The target was a VOC domain-containing protein.

Target sequence: MLSSAPVFSSYSVNSLNEAKTFYQQVLGLSVTESPEPMGVLQLQLTGGHNIIIYPKKNHVPATFTVLNFKVKDVEATVDALAAKGVVFEHYTGEIQTDAKGIMRGNGPVIAWFKDPAGNILSVIQE

Starting minibinder: GEEEIEAEQNRVKREIFLRALAAIRRRFDAELGGEAKNVRLEAFADNDHEYHPWYTLKKPISEETRARLLEIMREAGEAALAEYEAYLAQ

A model of the two together, with the target as the first chain:
């Protein structure tokens, strides 16, 4: 039955090398790489969750957030990532972000950014 | 028709990948020495019929063994791609 099955998540990128640099060096995550051609990145995340990032020539990023990081301090995290060159998304209207890209108010504090392939990630207040 | 051709191409691609996986395992066992048993070979297939070998470790391996492991995987991937390209060129 699926309720006891081991799991992993996956999503694509358009350049494995650019993704490796971003996830490993910019985000500081634990990354294991298998080599091209046919290679992937494996993200080894807290709680034992594994993500497989694979290259796809016709990659189209999803229109939704594929990975959310629960953090103790969203503003401090945003500042640290921005210092490393991460560009946070800015929204107006019903979802309204401040000058740093942080949404506050009627829900958890959250900020969104993209990996080099356009996949949407977030940092969200614990 | 085109559907039959695509199905055959996908079958051939899968067979080439399975042989590549077997070749990787054989080379791990032959070339990584005593640390070969610490390496588990994994596979992932996406829904576009693209196949991806990867690995996990039961125990740590030396940097030298890791370098050889990665070279074996790269060479097998290159051989598999070349075989499939030759098939398509027929």
């Amino acid at each position: 039955m699926l309720s006891s099955a081991p799991v992993f998540s996956s999503y694509s990128v358009n350049s494995l090398n650019e993704a490796k640099t971003f996830y490993q060096q910019v985000l500081g995550l634990s990354v294991t790489e298998s080599p091209e051609p046919m290679g992937v990145l494996q993200l080894q995340l807290t709680g034992g969750h594994n993500i497989i990032i694979y290259p796809k020539k016709n990659h189209v990023p999803a229109t939704f957030t594929v990975l959310n990081f629960k953090v103790k301090d969203v503003e401090a995290t945003v500042d640290a990532l921005a210092a490393k060159g991460v560009v946070f998304e800015h929204y107006t209207g019903e979802i309204q972000t401040d000058a740093k890209g942080i949404m506050r108010g009627n829900g958890p504090v959250i900020a969104w950014f993209k990996d080099p392939a356009g996949n949407i990630l977030s940092v969200i207040q614990e | 028709g085109e559907e039959e051709i695509e199905a055959e191409q996908n079958r051939v691609k899968r067979e080439i990948f399975l042989r590549a996986l077997a070749a990787i395992r054989r080379r791990f066992d032959a070339e990584l020495g005593g640390e070969a048993k610490n390496v588990r070979l994994e596979a992932f297939a996406d829904n576009d019929h693209e196949y991806h070998p990867w690995y996990t470790l039961k125990k740590p391996i030396s940097e030298e063994t890791r370098a050889r492991l990665l070279e074996i995987m790269r060479e097998a991937g290159e051989a598999a791609l070349a075989e499939y390209e030759a098939y398509l060129a027929q």

Every structure and every effect on binding described here was predicted by computation, and none was measured.

The first trial, Asp46→Leu/Tyr51→Phe, ranked lower than its parent, the starting design. Both strand positions kept their contacts, but the binder's Asp48 lost its salt bridge to target Lys56, and its His52 came off target Tyr54. Removing an acid near that lysine may have been the cost.

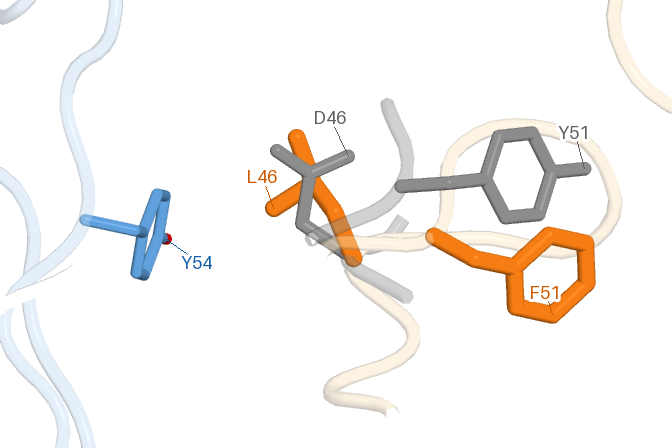
Asp46→Leu/Tyr51→Phe beside target Tyr54, with old side chains in gray, new ones in orange and target residues in blue. These views use one predicted model apiece and draw its polar contacts as dashes; the discussion ignores those that don't recur across predictions.

Lys59→Thr/Met73→Val ranked about level with the parent and was not kept. Loop position 59 had no lasting contact either way, and valine at helix position 73 rested against target Pro35, as methionine had.

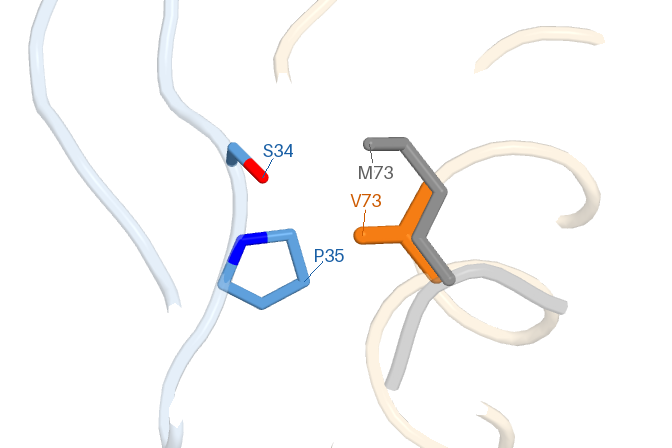
Met73→Val beside target Ser34 and Pro35.

Next came Asp46→Leu/Asp48→Leu, which ranked far lower. The aspartates had met target Tyr54 and Lys56, respectively, and without them the binder could not be placed reliably. Leucine cannot form a salt bridge with lysine, so lost charge was a plausible cause.

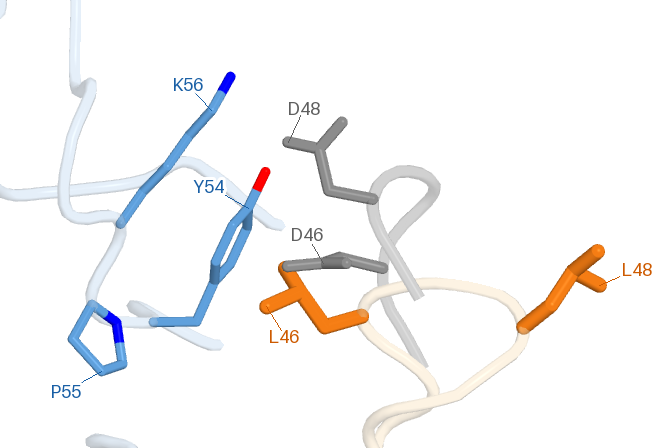
Asp46→Leu/Asp48→Leu with target Tyr54, Pro55 and Lys56.

With Pro53→Ser/Gly77→Val/Glu78→Ile, the design ranked lower. Serine, in the binder's second strand, traded packing against target Met38 for a backbone hydrogen bond to it. On the helix, valine reached target Pro37 and Met38, while isoleucine only grazed Pro37, where glutamate had packed. The lost packing may have outweighed the gains.

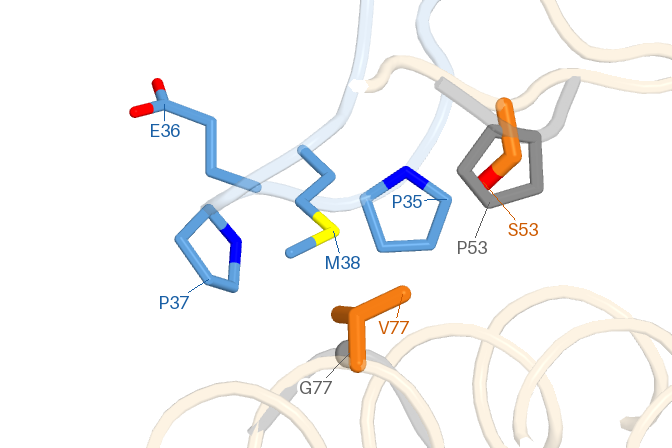
Pro53→Ser/Gly77→Val along target Pro35 through Met38.

Phe44→Arg/Tyr55→Phe ranked lower too. In the binder's first strand, arginine kept target Phe8 and Tyr54 but lost Ser10, and position 55 let go of target Thr32. A charged side chain may have suited that aromatic patch less well than a ring.

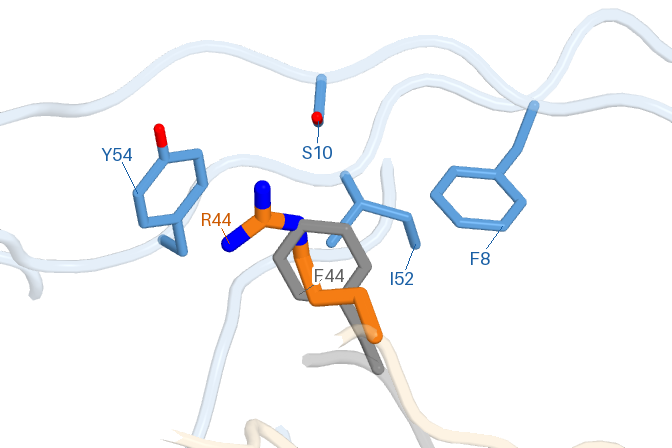
Phe44→Arg among target Phe8, Ser10, Ile52 and Tyr54.

Pro53→Leu/Tyr55→Phe ranked higher and became the parent. Unlike proline, leucine has a backbone NH to donate, and it gained a backbone hydrogen bond with target Met38 while still packing against that residue. The binder's Phe55 gave up target Thr32 and bonded through its backbone to target Gln42. Having both the bond and the packing at 53, which serine had not managed, may have helped, although neither replacement was tested alone.

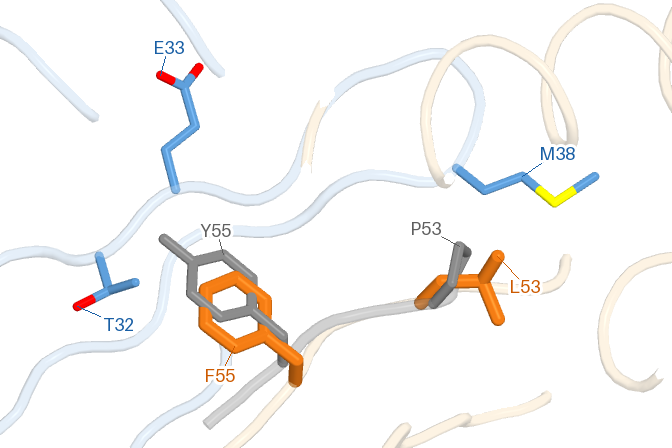
Pro53→Leu/Tyr55→Phe with target Thr32, Glu33 and Met38.

On that parent, His52→Phe/Leu70→Asn ranked higher again, and both replacements were carried forward. Histidine had lain against target Val40 and Tyr54; phenylalanine covered Met38 and Pro55 as well, plausibly a better match for this largely nonpolar surface. But the helix's Asn70 also settled onto target Pro35, and the binder's Asp46 gained a salt bridge to target Lys56, so the credit could not be assigned.

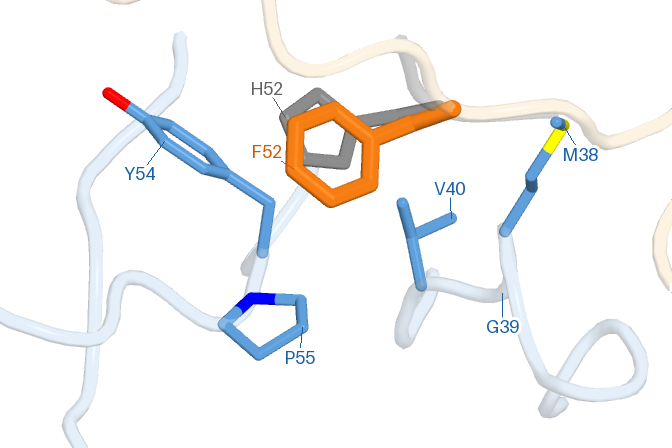
His52→Phe among target Met38, Val40, Tyr54 and Pro55.

Asn70→Pro/Gly77→Ile ranked lower. Isoleucine gained packing against target Pro37, but position 70 drew back from target Pro35. Proline also tends to disrupt a helix, which may have mattered here.

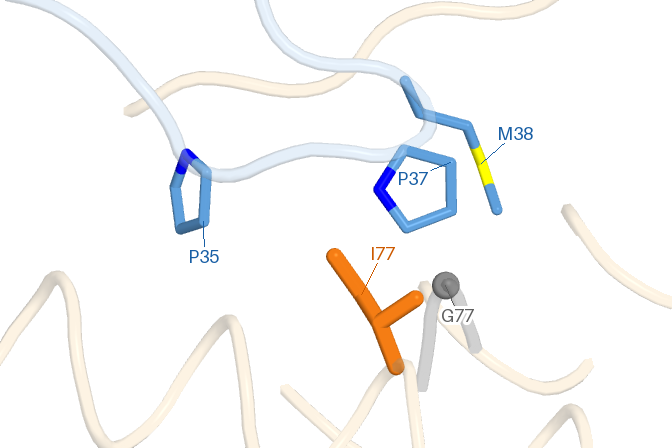
Gly77→Ile near target Pro35, Pro37 and Met38.

The trial of Phe44→Arg/Asp48→Thr ranked far lower. Arginine still lay against target Tyr54 and added Phe8, but the loop's salt bridge to target Lys56 became a hydrogen bond from threonine, and the binder's Asp46 slipped off target Tyr54. Both replacements made the binder less negative, probably a poor fit for a site containing that lysine.

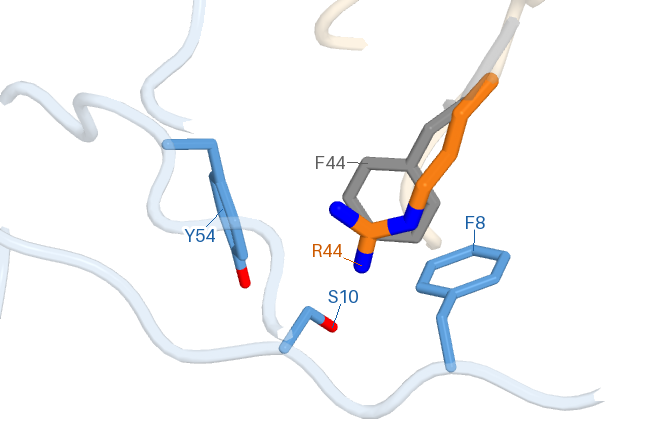
Phe44→Arg with target Phe8, Ser10 and Tyr54.

Phe44→Tyr/Leu53→Ile left the ranking about unchanged, so the parent stayed. Isoleucine reproduced leucine's backbone bonds and its packing against target Met38. Tyrosine added contact with target Phe8 and a hydrogen bond to Ser10, yet those extras brought no evident benefit.

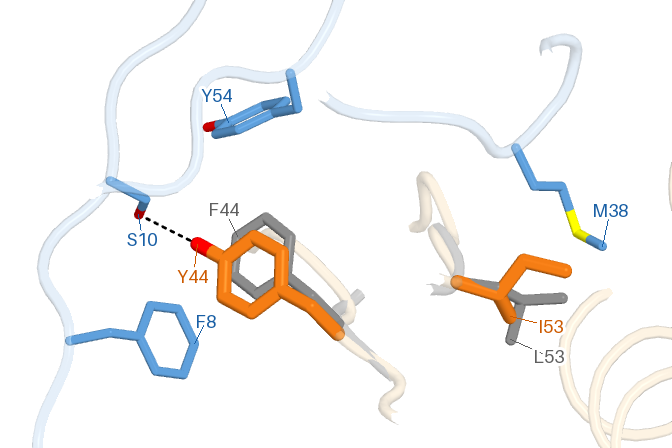
Phe44→Tyr/Leu53→Ile with target Phe8, Ser10, Met38 and Tyr54.

After Phe44→Thr/Arg74→Tyr, the design ranked far lower. The old residues had leaned on target Tyr54 and Pro35, respectively, and the variant gave no trustworthy complex to inspect. Losing the ring at 44 may have hurt, but the helix replacement could also have been responsible.

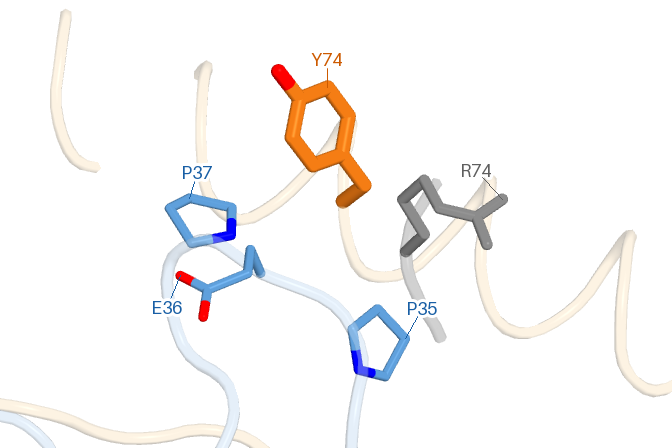
Arg74→Tyr near target Pro35, Glu36 and Pro37.

Asn47→Phe/Leu53→Phe/Gly77→Asn also ranked far lower. The binder's Phe47, in the loop, found no stable partner, and its Phe53 kept the backbone bonds but stopped packing against target Met38. Asparagine at 77 did nestle against target Pro37 and Met38, bonding to the proline's backbone. These contacts did not readily explain so large a drop.

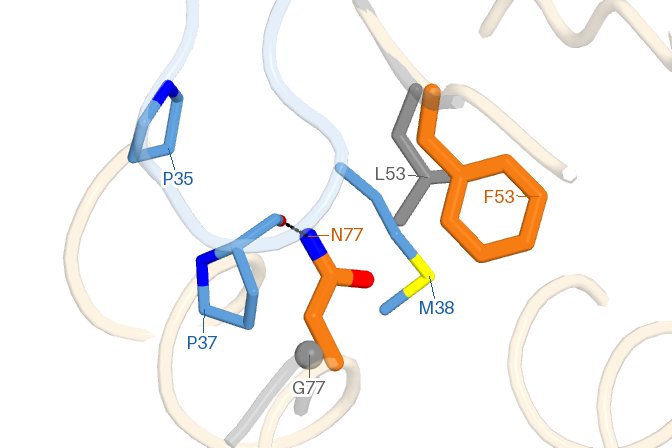
Leu53→Phe/Gly77→Asn with target Pro35, Pro37 and Met38.

Asp46→Tyr/Gly77→Phe ranked far lower than the parent, with no dependable placement on the target. Aspartate had touched target Tyr54 and paired with Lys56, while glycine had just brushed target Pro37 and Met38. Losing the charge, crowding that target loop with a large ring, or both could have accounted for the fall.

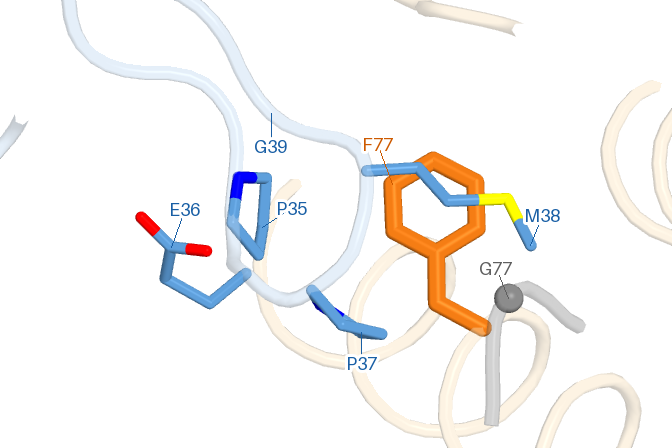
Gly77→Phe along target Pro35 through Gly39.

Gly1→Ser/Asn47→Asp/Gly77→Ala ranked higher and supplied the new parent. Serine made no lasting contact. Aspartate turned a glancing approach to target Lys56 into a salt bridge, and alanine packed against target Pro37 and Met38, which glycine had hardly reached. Added charge and a snugly fitting methyl group were both plausible contributors.

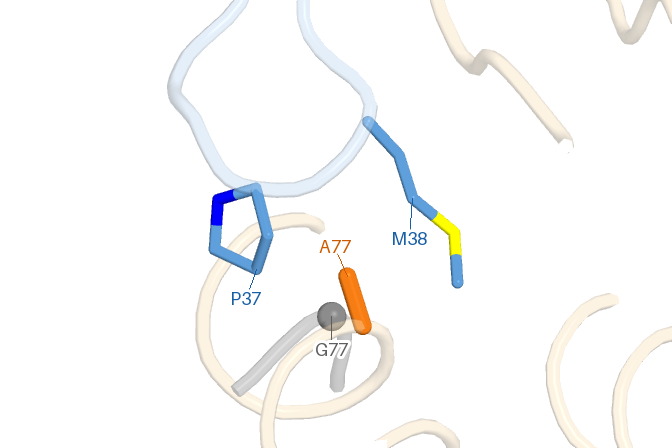
Gly77→Ala beside target Pro37 and Met38.

Then Leu53→Phe/Arg74→Glu ranked lower. Glutamate kept arginine's contact with target Pro35. Phenylalanine held on to target Met38 but lost the backbone hydrogen bond to Ser34, suggesting that an aromatic ring fitted this strand position less comfortably than leucine.

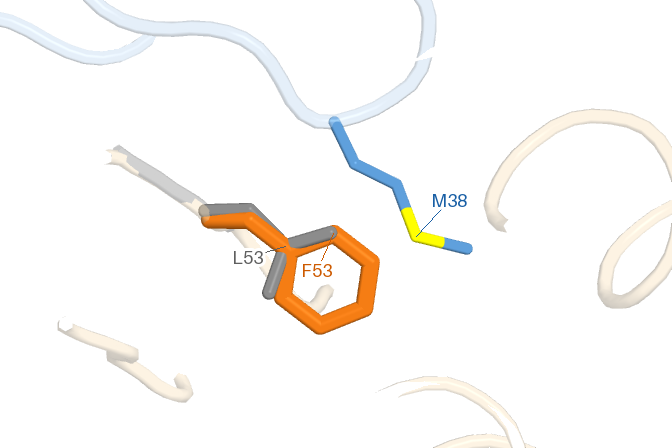
Leu53→Phe beside target Met38.

With Phe52→Tyr/Glu78→Met, the ranking hardly moved, and the parent was retained. Tyrosine covered the same target surface as phenylalanine and added a hydrogen bond to the backbone of target Pro55. Methionine rested on target Pro37, as glutamate had. The preserved packing may explain why so little changed.

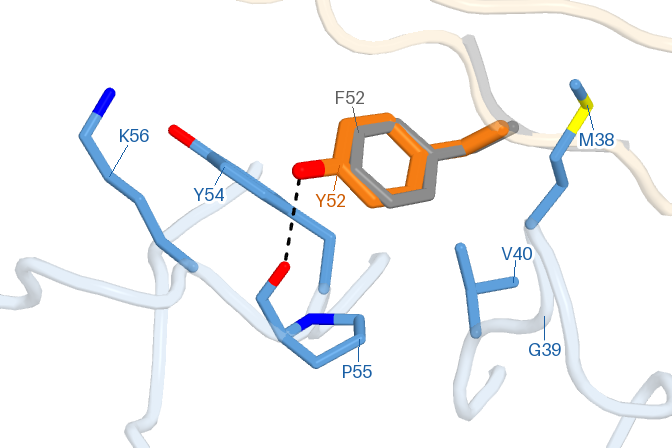
Phe52→Tyr among target Met38, Val40, Tyr54 and Pro55.

The best design overall therefore carried Gly1→Ser/Asn47→Asp/His52→Phe/Pro53→Leu/Tyr55→Phe/Leu70→Asn/Gly77→Ala. It ranked far higher than the starting design, and its interface was predicted with confidence.

Final minibinder: SEEEIEAEQNRVKREIFLRALAAIRRRFDAELGGEAKNVRLEAFADDDHEYFLWFTLKKPISEETRARLNEIMREAAEAALAEYEAYLAQ

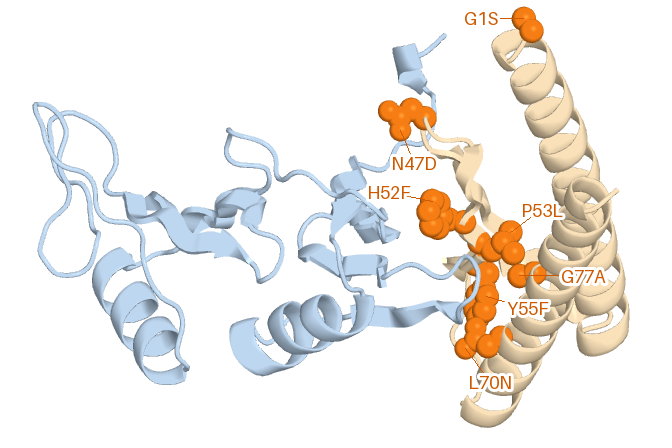
The whole final complex, with the target in pale blue, the binder in pale orange and the side chains that differ from the start as orange spheres.

Against this target, the predictions favored an interface carried by the binder's two strands, the loop between them and one helix, although replacements always came in groups, so each preference remained an inference. On the strands, they favored phenylalanine or tyrosine at 44, against target Tyr54, and at 52, across target Met38, Val40, Tyr54 and Pro55. Position 53 did best with leucine or isoleucine, combining backbone bonds to target Ser34 and Met38 with packing against the methionine. The binder's Trp54, never replaced, lay against target Phe8, Val40, Gln42 and Ile52. Aspartates at 46, 47 and 48 complemented target Lys56. On the helix, positions 70, 74, 78 and 81 lined target Pro35 and Pro37, with a small alanine favored at 77. The predictions disfavored designs that removed the acids near target Lys56, gave up the ring at 44, put serine or phenylalanine at 53, introduced proline at 70, or placed a side chain larger than alanine at 77.